Changing an antibody Fv against a Bacteroidota DUF5615 protein

The starting design is an antibody Fv whose loops sit against the C-terminal part of a DUF5615 domain-containing protein from Bacteroidota. All structures and effects described here are model predictions, and none has been checked by experiment.

Target sequence: MIALLFDENIHNGIIRAIRLRNPEIDILRVQDTLLKGKPDEAVLEYALQNRRVLITHDLNSIPPLLTHMHSQGKEHHGVVFVPTSLPIGQVIDDLILFAITGEPEDLKNQALYLPL

Starting design: VH: QVQLQESGPGLVKPSETLSLTCTVSGGSVSGISYKWGWIRQPPGKGLEWIGSIIGTKLTKYNPSLKSRVTISVDTSKNQFSLKMNSMTAADTAVYYCAREDPLPDPETGKPPYMYFEYWGQGTLVTVSS VL: QSALTQPPSVSGAPGQRVAISCTGSSANIGEDSDVHWYQQLPRTAPKLLIYGNSNRASGVPDRFSGSQSGTSASLVITGLQPEDEADYFCQSYDVSNYLRVFGTGTKVTVL

The two are predicted to dock like this:
Amino acid sequence: MIALLFDENIHNGIIRAIRLRNPEIDILRVQDTLLKGKPDEAVLEYALQNRRVLITHDLNSIPPLLTHMHSQGKEHHGVVFVPTSLPIGQVIDDLILFAITGEPEDLKNQALYLPL
Amino acid sequence: QVQLQESGPGLVKPSETLSLTCTVSGGSVSGISYKWGWIRQPPGKGLEWIGSIIGTKLTKYNPSLKSRVTISVDTSKNQFSLKMNSMTAADTAVYYCAREDPLPDPETGKPPYMYFEYWGQGTLVTVSS
Amino acid sequence: QSALTQPPSVSGAPGQRVAISCTGSSANIGEDSDVHWYQQLPRTAPKLLIYGNSNRASGVPDRFSGSQSGTSASLVITGLQPEDEADYFCQSYDVSNYLRVFGTGTKVTVL
């Protein structure tokens, strides 16, 4: 089962619905940590140390950052990109499927794009 | 270069289960960089996506087929497979396996494209009473 | 099944230009759903021509081009050649029905 770290801009209704359907999924929000307002690289480093996959809407700035980190030999624990255009119900279904069926290390140094 | 090859029976009796296998060479089925899909085409007709698998466990299916379809991976043989229950004459088609390339455009930040770049040759499955 | 609508057939003489339309809805063609195009020669598998509305796949000649506007897309073949006689399919992602959806197909005939 994969532990999730939600970026600040992810709709709280998604998080609430996941918790209602699957309360066993380990969820943390960036805004509930000391990372509030920190650069994306600091968020990714925290996620790595805590073995969490980052869930984000930032399809513009995070992909180039991951490429840059890879060129420097820096690691991350994985990122799931959620386009803002996807219906909330599909996002909830895909994230639950990902978290339940995956193993903690499955997405290390990799990125996954919704929809599945 | 990635190559895909379907194998399985060409004839299935009504109500029986279809079982097809796709053998992949030049790439790994177990990675998450690509999705591995099944598409079918009834003779003289269009294409229908059946489902796709990412890694070994993340499966997505066409809602119209979901109740009778299972896609799975055998990592030791570098294969992925389709099982489709309760076959009827309407399921007579050429069945293709394909690699789905979900790569995003990094300049636009748009959703991934979700297109099929590499295809198997296809295998005709006839459902005959 | 939800499908993208294409004309059943188009034709042209060698050297001419043909255009194939692909018509959908806001759920399957637009800013959030790009269109891909495939060529299918008789009794062969589909071959990717265009992805992401307008990007040519590797090895595809410049005479093939794609575009998208509103809820429609177009594949254009210029300098039509006898080898272009095939079926052509568009494809996108339908965000309302959660599926990869193909067009109805267009047969191109070279006269």
């Amino acid at each position: 089962m994969i532990a999730l770290l939600f970026d600040e801009n992810i709709h709280n209704g998604i998080i609430r619905a996941i918790r209602l359907r699957n309360p066993e999924i380990d969820i943390l929000r960036v805004q509930d940590t000391l990372l509030k307002g920190k650069p994306d690289e600091a968020v990714l480093e925290y996620a790595l140390q805590n073995r969490r996959v980052l869930i984000t809407h930032d399809l513009n700035s995070i992909p180039p950052l991951l490429t840059h980190m890879h060129s420097q030999g820096k690691e991350h624990h994985g990122v799931v990109f959620v386009p803002t255009s996807l219906p909330i119900g599909q996002v909830i279904d895909d994230l639950i499927l990902f978290a339940i069926t995956g193993e903690p290390e499955d997405l290390k140094n990799q990125a996954l794009y919704l929809p599945l | 270069q990635v190559q895909l090859q379907e194998s399985g029976p060409g004839l299935v009796k009504p109500s029986e289960t279809l079982s097809l296998t796709c053998t992949v060479s030049g790439g790994s089925v177990s990675g998450i960089s690509y999705k591995w899909g099944w598409i079918r085409q009834p003779p003289g007709k269009g294409l229908e996506w059946i489902g796709s698998i990412i890694g070994t466990k993340l499966t997505k299916y066409n809602p119209s087929l979901k109740s009778r379809v299972t896609i799975s991976v055998d990592t030791s043989k570098n294969q992925f497979s389709l099982k489709m229950n309760s076959m009827t004459a309407a399921d007579t088609a050429v069945y293709y396996c394909a690699r789905e390339d979900p790569l995003p455009d990094p300049e636009t930040g748009k959703p991934p494209y979700m297109y099929f770049e590499y295809w198997g040759q296809g295998t005709l499955v006839t459902v005959s009473s | 099944q939800s499908a993208l609508t294409q004309p059943p057939s188009v034709s042209g003489a060698p050297g001419q230009r043909v255009a194939i339309s692909c018509t959908g809805s806001s759920a399957n063609i637009g800013e959030d759903s790009d269109v891909h195009w495939y060529q299918q020669l008789p009794r062969t598998a589909p071959k990717l021509l265009i992805y992401g509305n307008s990007n040519r796949a590797s090895g595809v000649p410049d005479r093939f081009s794609g575009s998208q506007s509103g809820t429609s897309a177009s594949l254009v073949i210029t300098g039509l050649q006898p080898e272009d006689e095939a079926d052509y399919f568009c494809q996108s992602y339908d965000v309302s029905n959660y599926l990869r959806v193909f067009g109805t197909g267009t047969k191109v005939t070279v006269l």

H: and L: mark the antibody's heavy and light chains, and residues without a prefix belong to the target. Numbering runs sequentially along each chain, with no antibody scheme applied.

CDR-H1 rests on L107 and Q110. CDR-H2 lies against the helix carrying L97 and F98, with salt bridges from H:K60 to D94 and from H:K57 to E103. CDR-H3 covers P83, Y113 and P115, while the light chain meets S85, P87 and Q90. H:K35 and L:R100 hydrogen-bond to the backbone of P115 and L116, respectively. Each design below is built on the running best, which at first is this one.

H:P104->L is predicted to make the binder less sticky toward the target. This CDR-H3 proline packs on the target's Y113, whereas leucine finds no lasting contact. Proline offers a compact surface for an aromatic ring and also restrains its own loop, so the larger, more flexible leucine may give up both fit and shape. The proline stays.

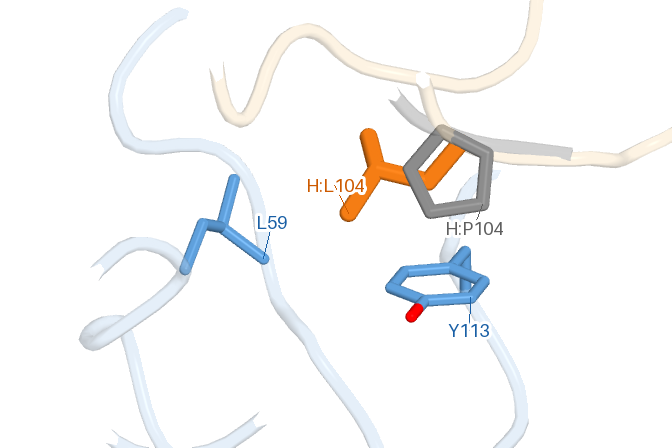
H:P104->L near L59 and Y113, with the old side chain in gray, the new one in orange and target residues in blue. Each close-up shows one of several predicted models, with close polar atoms joined by dashes; only those that persist from model to model count as bonds in the text.

With H:M114->G, computed affinity declines from the running best. The methionine in CDR-H3 lies against P115, and glycine has no side chain to fill that space. New contacts appear elsewhere (H:Y113 on P115, H:P111 on L59, L:Y98 on P87), but the H:K57 salt bridge to E103 goes. The rearrangement apparently cannot replace the methionine, which is kept.

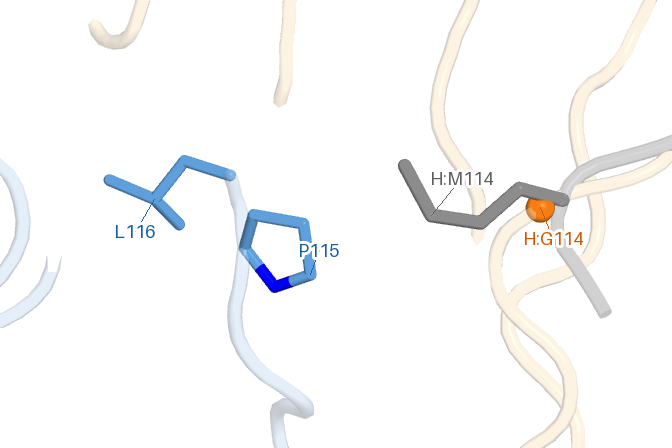
H:M114->G beside P115 and L116.

H:T59->N is predicted to be neutral for binding. Threonine and asparagine both only graze L97 from CDR-H2, so there is probably little at stake in swapping these small polar side chains. H:K35 and H:L58 pick up packing on L116 without evident benefit, and the change is not carried forward.

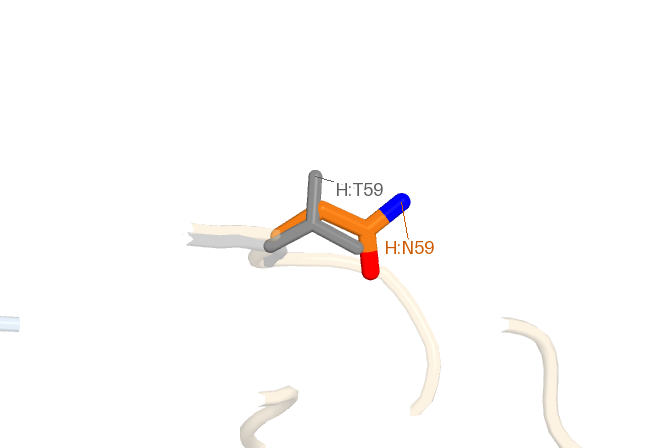
H:T59->N, with no target residue near enough to be drawn.

Versus the running best, L:Y93->D is expected to bind far worse. This CDR-L3 tyrosine hydrogen-bonds to Q90 and packs against both Q90 and P115, tying a helix to the target's tail. Aspartate holds neither. L:D32 also comes off S85 and L:R100 loses its bond to the L116 backbone, although H:L58 gains contact with L116. Either the missing ring or the new charge could be responsible, and the change is dropped.

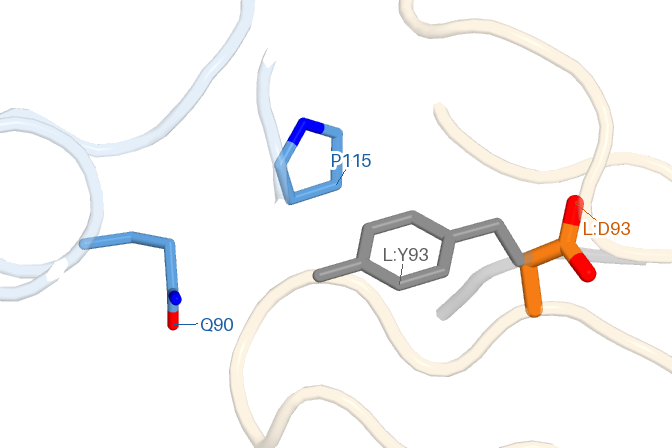
L:Y93->D with Q90 and P115.

The modelled effect of L:Y93->A on binding, judged against the running best, is a large reduction. Alanine likewise loses Q90 and P115, and the same L:D32 and L:R100 contacts disappear, even as L:Y98 comes to rest on P115. Since alanine is uncharged, the likely cause in both designs is the absence of the tyrosine, which seems to seat the surrounding light chain too. It stays.

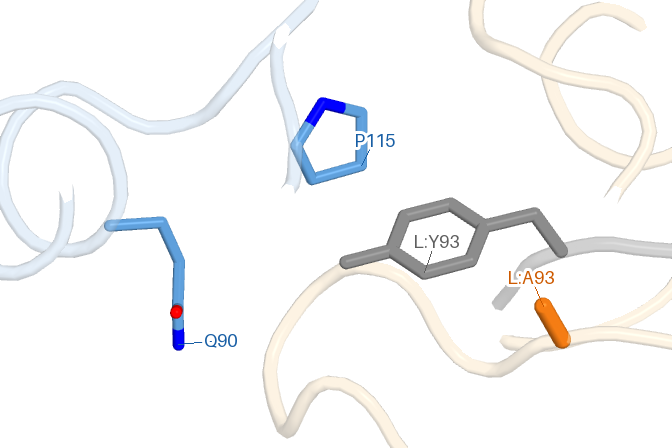
L:Y93->A with Q90 and P115.

The model suggests that L:V95->L enhances recognition of the target. Both side chains pack on P87 from CDR-L3, but with leucine present, nearby L:Y98 also settles against P87 and G89. The extra nonpolar reach plausibly gives the loop a closer fit over the proline ring and the start of the helix. This becomes the running best.

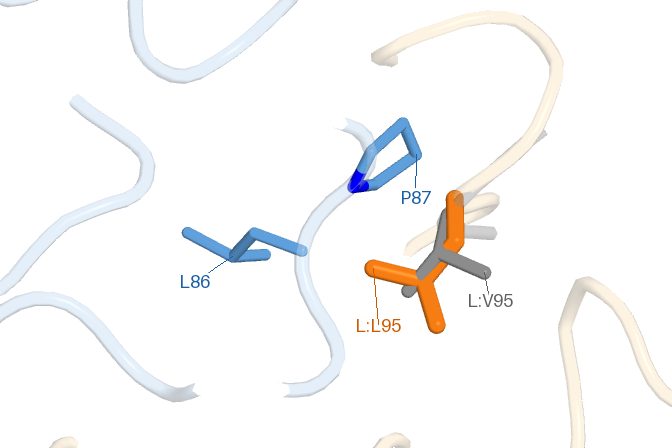
L:V95->L next to L86 and P87.

H:K57->M/H:P112->V leaves the binder less sticky toward the target in the prediction. The lysine packs on T101 and pairs with E103, while uncharged methionine only brushes T101. In CDR-H3, valine gives up the proline's contact with Y113. L:Y98 also leaves P87, though H:P111 gains L59 and H:Y113 gains P115. Either change could explain the decline, and neither is kept.

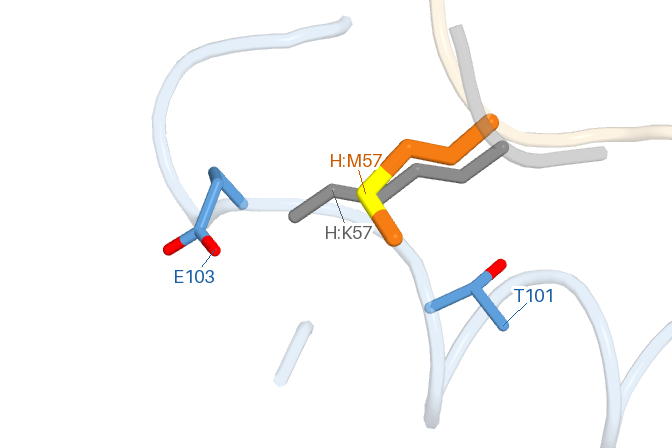
The H:K57->M change with T101 and E103.

For H:I32->F, predicted affinity improves on the running best. Isoleucine at this CDR-H1 position touches L107 and Q110. Phenylalanine keeps these, extends to D106 and L112, and makes a hydrogen bond to Q110 through its backbone. H:K57 switches its salt bridge from E103 to D106, while H:I54 loosens from L116 and L:Y98 from G89. The broad ring probably covers this partly hydrophobic patch well enough to outweigh those losses. It joins L:V95->L in the running best.

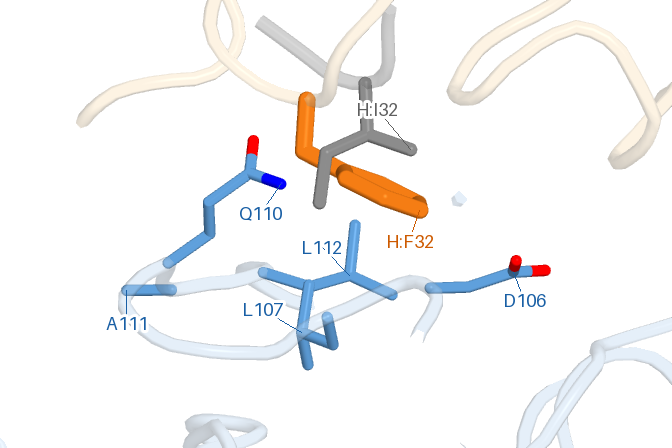
H:I32->F among D106, L107, Q110, A111 and L112.

L:N97->L comes out neutral for computed binding. Although it is in CDR-L3, neither residue here makes sustained contact with the target, so the added hydrophobic surface presumably has nothing to bury against. The asparagine remains.

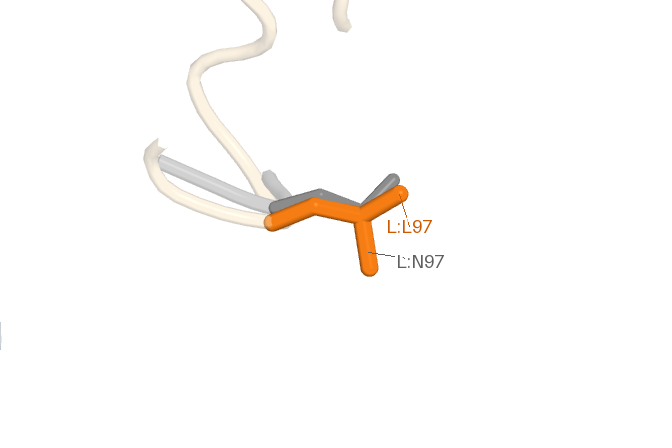
L:N97->L, where the target lies too far away to be drawn.

Versus the running best, H:I54->V/H:P102->V is predicted to bind better. In CDR-H2, isoleucine skims L112 and L116, and valine skims only L116. In CDR-H3, proline and valine alike sit at the fringe of Y113, and H:P112 loses some packing on P115. These contacts do not explain the gain, and neither change can be credited alone. Both enter the running best.

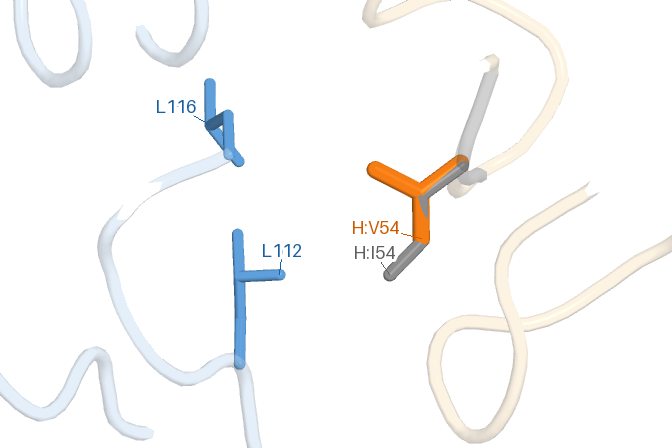
The H:I54->V change near L112 and L116.

The expected effect of H:F32->I/H:P112->G on binding is a large reduction from the running best. Isoleucine still touches L107, Q110 and L112 and adds A111, but it loses D106 and the backbone hydrogen bond to Q110. Glycine gives up the proline's light contact with Y113 and P115. The H:K57 salt bridge to D106 and the L:D32 hydrogen bond to S85 also break. Given the earlier gain from phenylalanine alone, its removal probably contributes, and a more flexible CDR-H3 may add to the cost. Both changes are discarded.

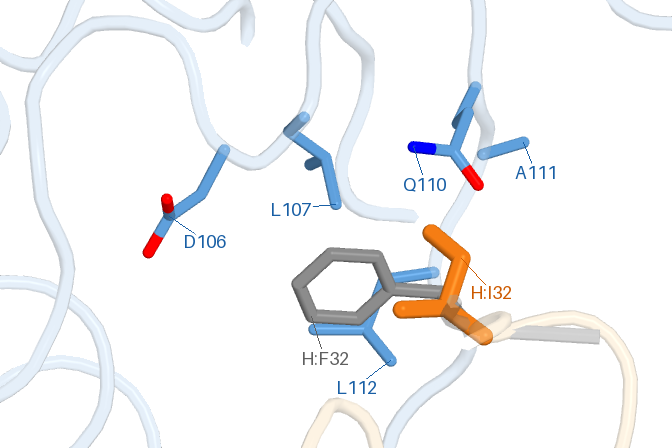
The H:F32->I change with D106, L107, Q110, A111 and L112.

According to the model, L:Y98->H has little effect on recognition of the target. The smaller ring keeps the packing on Q90 and lets go of P87. That contact may be dispensable, perhaps because L:L95 already covers the proline. The tyrosine is retained.

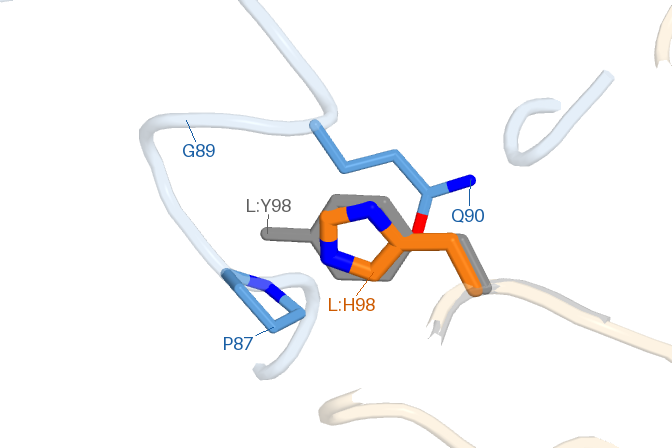
L:Y98->H near P87, G89 and Q90.

H:K35->R makes the binder about as sticky toward the target as before, by prediction. Arginine preserves this CDR-H1 residue's hydrogen bond to the P115 backbone, adds one to the Y113 backbone and packs on L116. H:G109 also forms a backbone hydrogen bond with T84. Either basic side chain seems adequate here, and the extra bonds may merely replace ones made with water. The running best is unchanged.

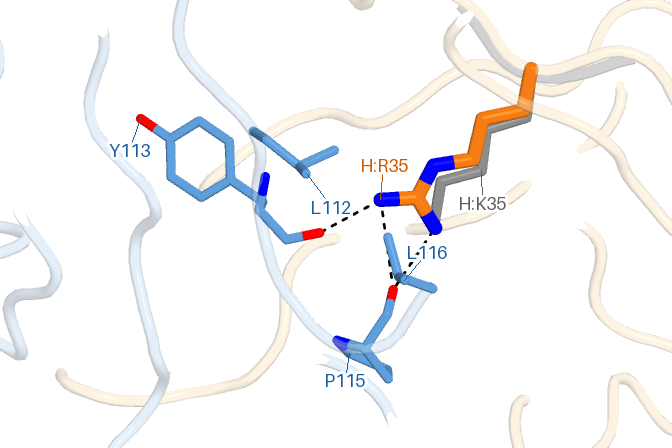
H:K35->R alongside L112, Y113, P115 and L116.

With H:G109->Y/L:D32->L, modelled affinity stays close to the running best. The CDR-H3 glycine hovers by L59, N60 and P83, whereas the tyrosine hydrogen-bonds to S85 through its backbone. In CDR-L1, leucine keeps the aspartate's packing on S85 but cannot make its hydrogen bond. H:T108 gains contacts with L59 and N60, and H:P111 leaves P83. Gains and losses may cancel, and the pair is not adopted.

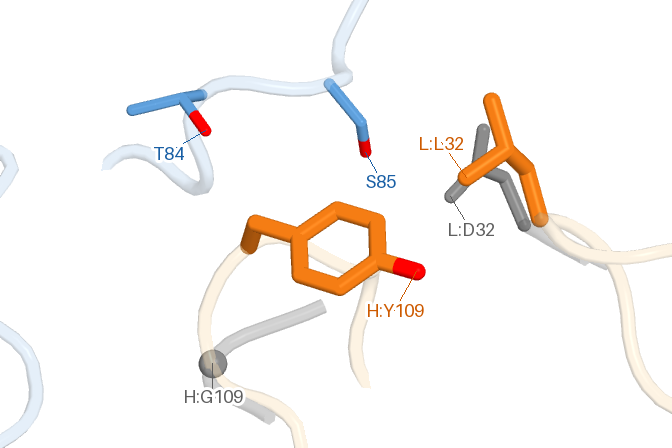
H:G109->Y/L:D32->L near T84 and S85, with the old binder laid onto the new pose.

L:D32->H/L:Y98->W is expected to be neutral for binding. Histidine rests on S85 without the aspartate's hydrogen bond. Tryptophan keeps Q90 and trades P87 for G89 and D93, moving its contacts along the helix. This spot appears to accept aromatic rings of different sizes without rewarding bulk. Neither change is carried forward.

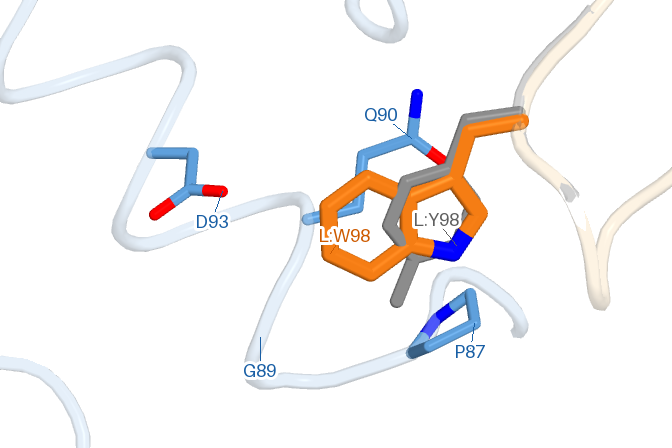
The L:Y98->W change with P87, G89, Q90 and D93.

Versus the running best, H:L58->F is computed to bind about equally well. Leucine in CDR-H2 packs on L97, F98 and L116. Phenylalanine keeps F98 but exchanges the others for T101 and G102, while H:G109 gains backbone hydrogen bonding to T84. The ring seems to relocate the packing without improving it, so leucine stays.

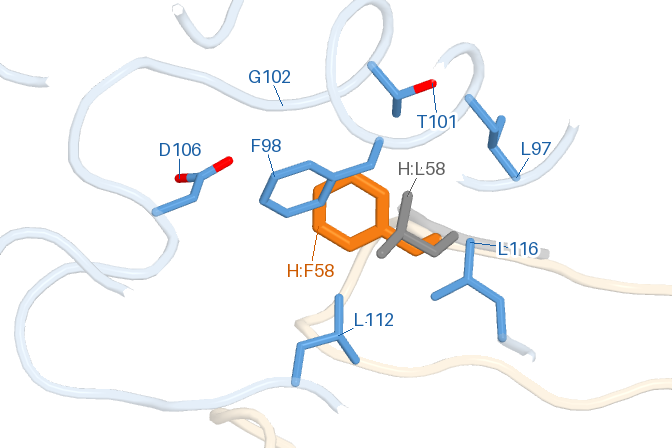
H:L58->F among L97, F98, T101, G102, D106, L112 and L116.

The predicted effect of L:D32->N on binding, judged against the running best, is neutral. Asparagine keeps the packing on S85 and loses the hydrogen bond, just as leucine and histidine do. Made on its own, this change suggests that neither the charge nor that bond matters much. It is not kept.

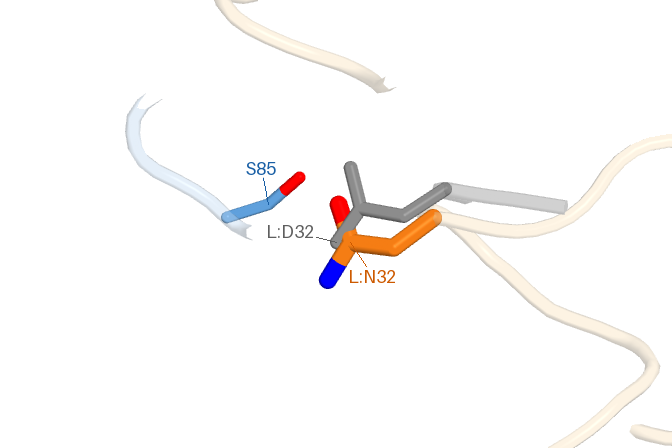
L:D32->N beside S85.

The best design overall carries H:I32->F/H:I54->V/H:P102->V/L:V95->L. It is predicted to bind far better than the start, and its interface is modelled with confidence.

Final design: VH: QVQLQESGPGLVKPSETLSLTCTVSGGSVSGFSYKWGWIRQPPGKGLEWIGSIVGTKLTKYNPSLKSRVTISVDTSKNQFSLKMNSMTAADTAVYYCAREDVLPDPETGKPPYMYFEYWGQGTLVTVSS VL: QSALTQPPSVSGAPGQRVAISCTGSSANIGEDSDVHWYQQLPRTAPKLLIYGNSNRASGVPDRFSGSQSGTSASLVITGLQPEDEADYFCQSYDLSNYLRVFGTGTKVTVL

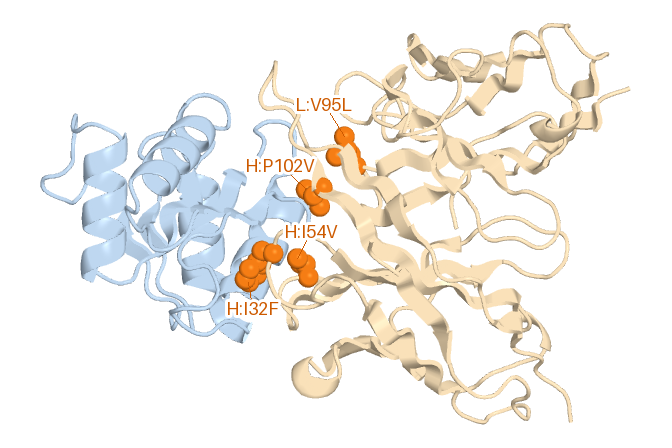
The final complex, with the target in pale blue, the binder in pale orange and the side chains that differ from the start as orange spheres.

For this target, the predictions favor well-placed rings and nonpolar side chains around its C-terminal stretch. The clearest preferences are tyrosine at L:93 spanning Q90 and P115, phenylalanine at H:32 over the patch from D106 to L112, and leucine at L:95 on P87. They also favor keeping H:M114 on P115 and H:P104 on Y113, and taking the valines at H:54 and H:102 as a pair.

Around that core, the favored design has a hydrophobic residue at H:58 against F98, and basic residues at H:35 and L:100 bonded to the backbone of the tail. H:K57 and H:K60 pair with D106 and D94, though the separate value of those salt bridges is untested. H:59, L:32, L:97 and L:98 tolerate the replacements tried but show no predicted gain from them. What the predictions warn against is stripping the side chain from L:93 or H:114 and replacing the proline at H:104. H:P112 deserves caution too, although it is only ever changed alongside another residue.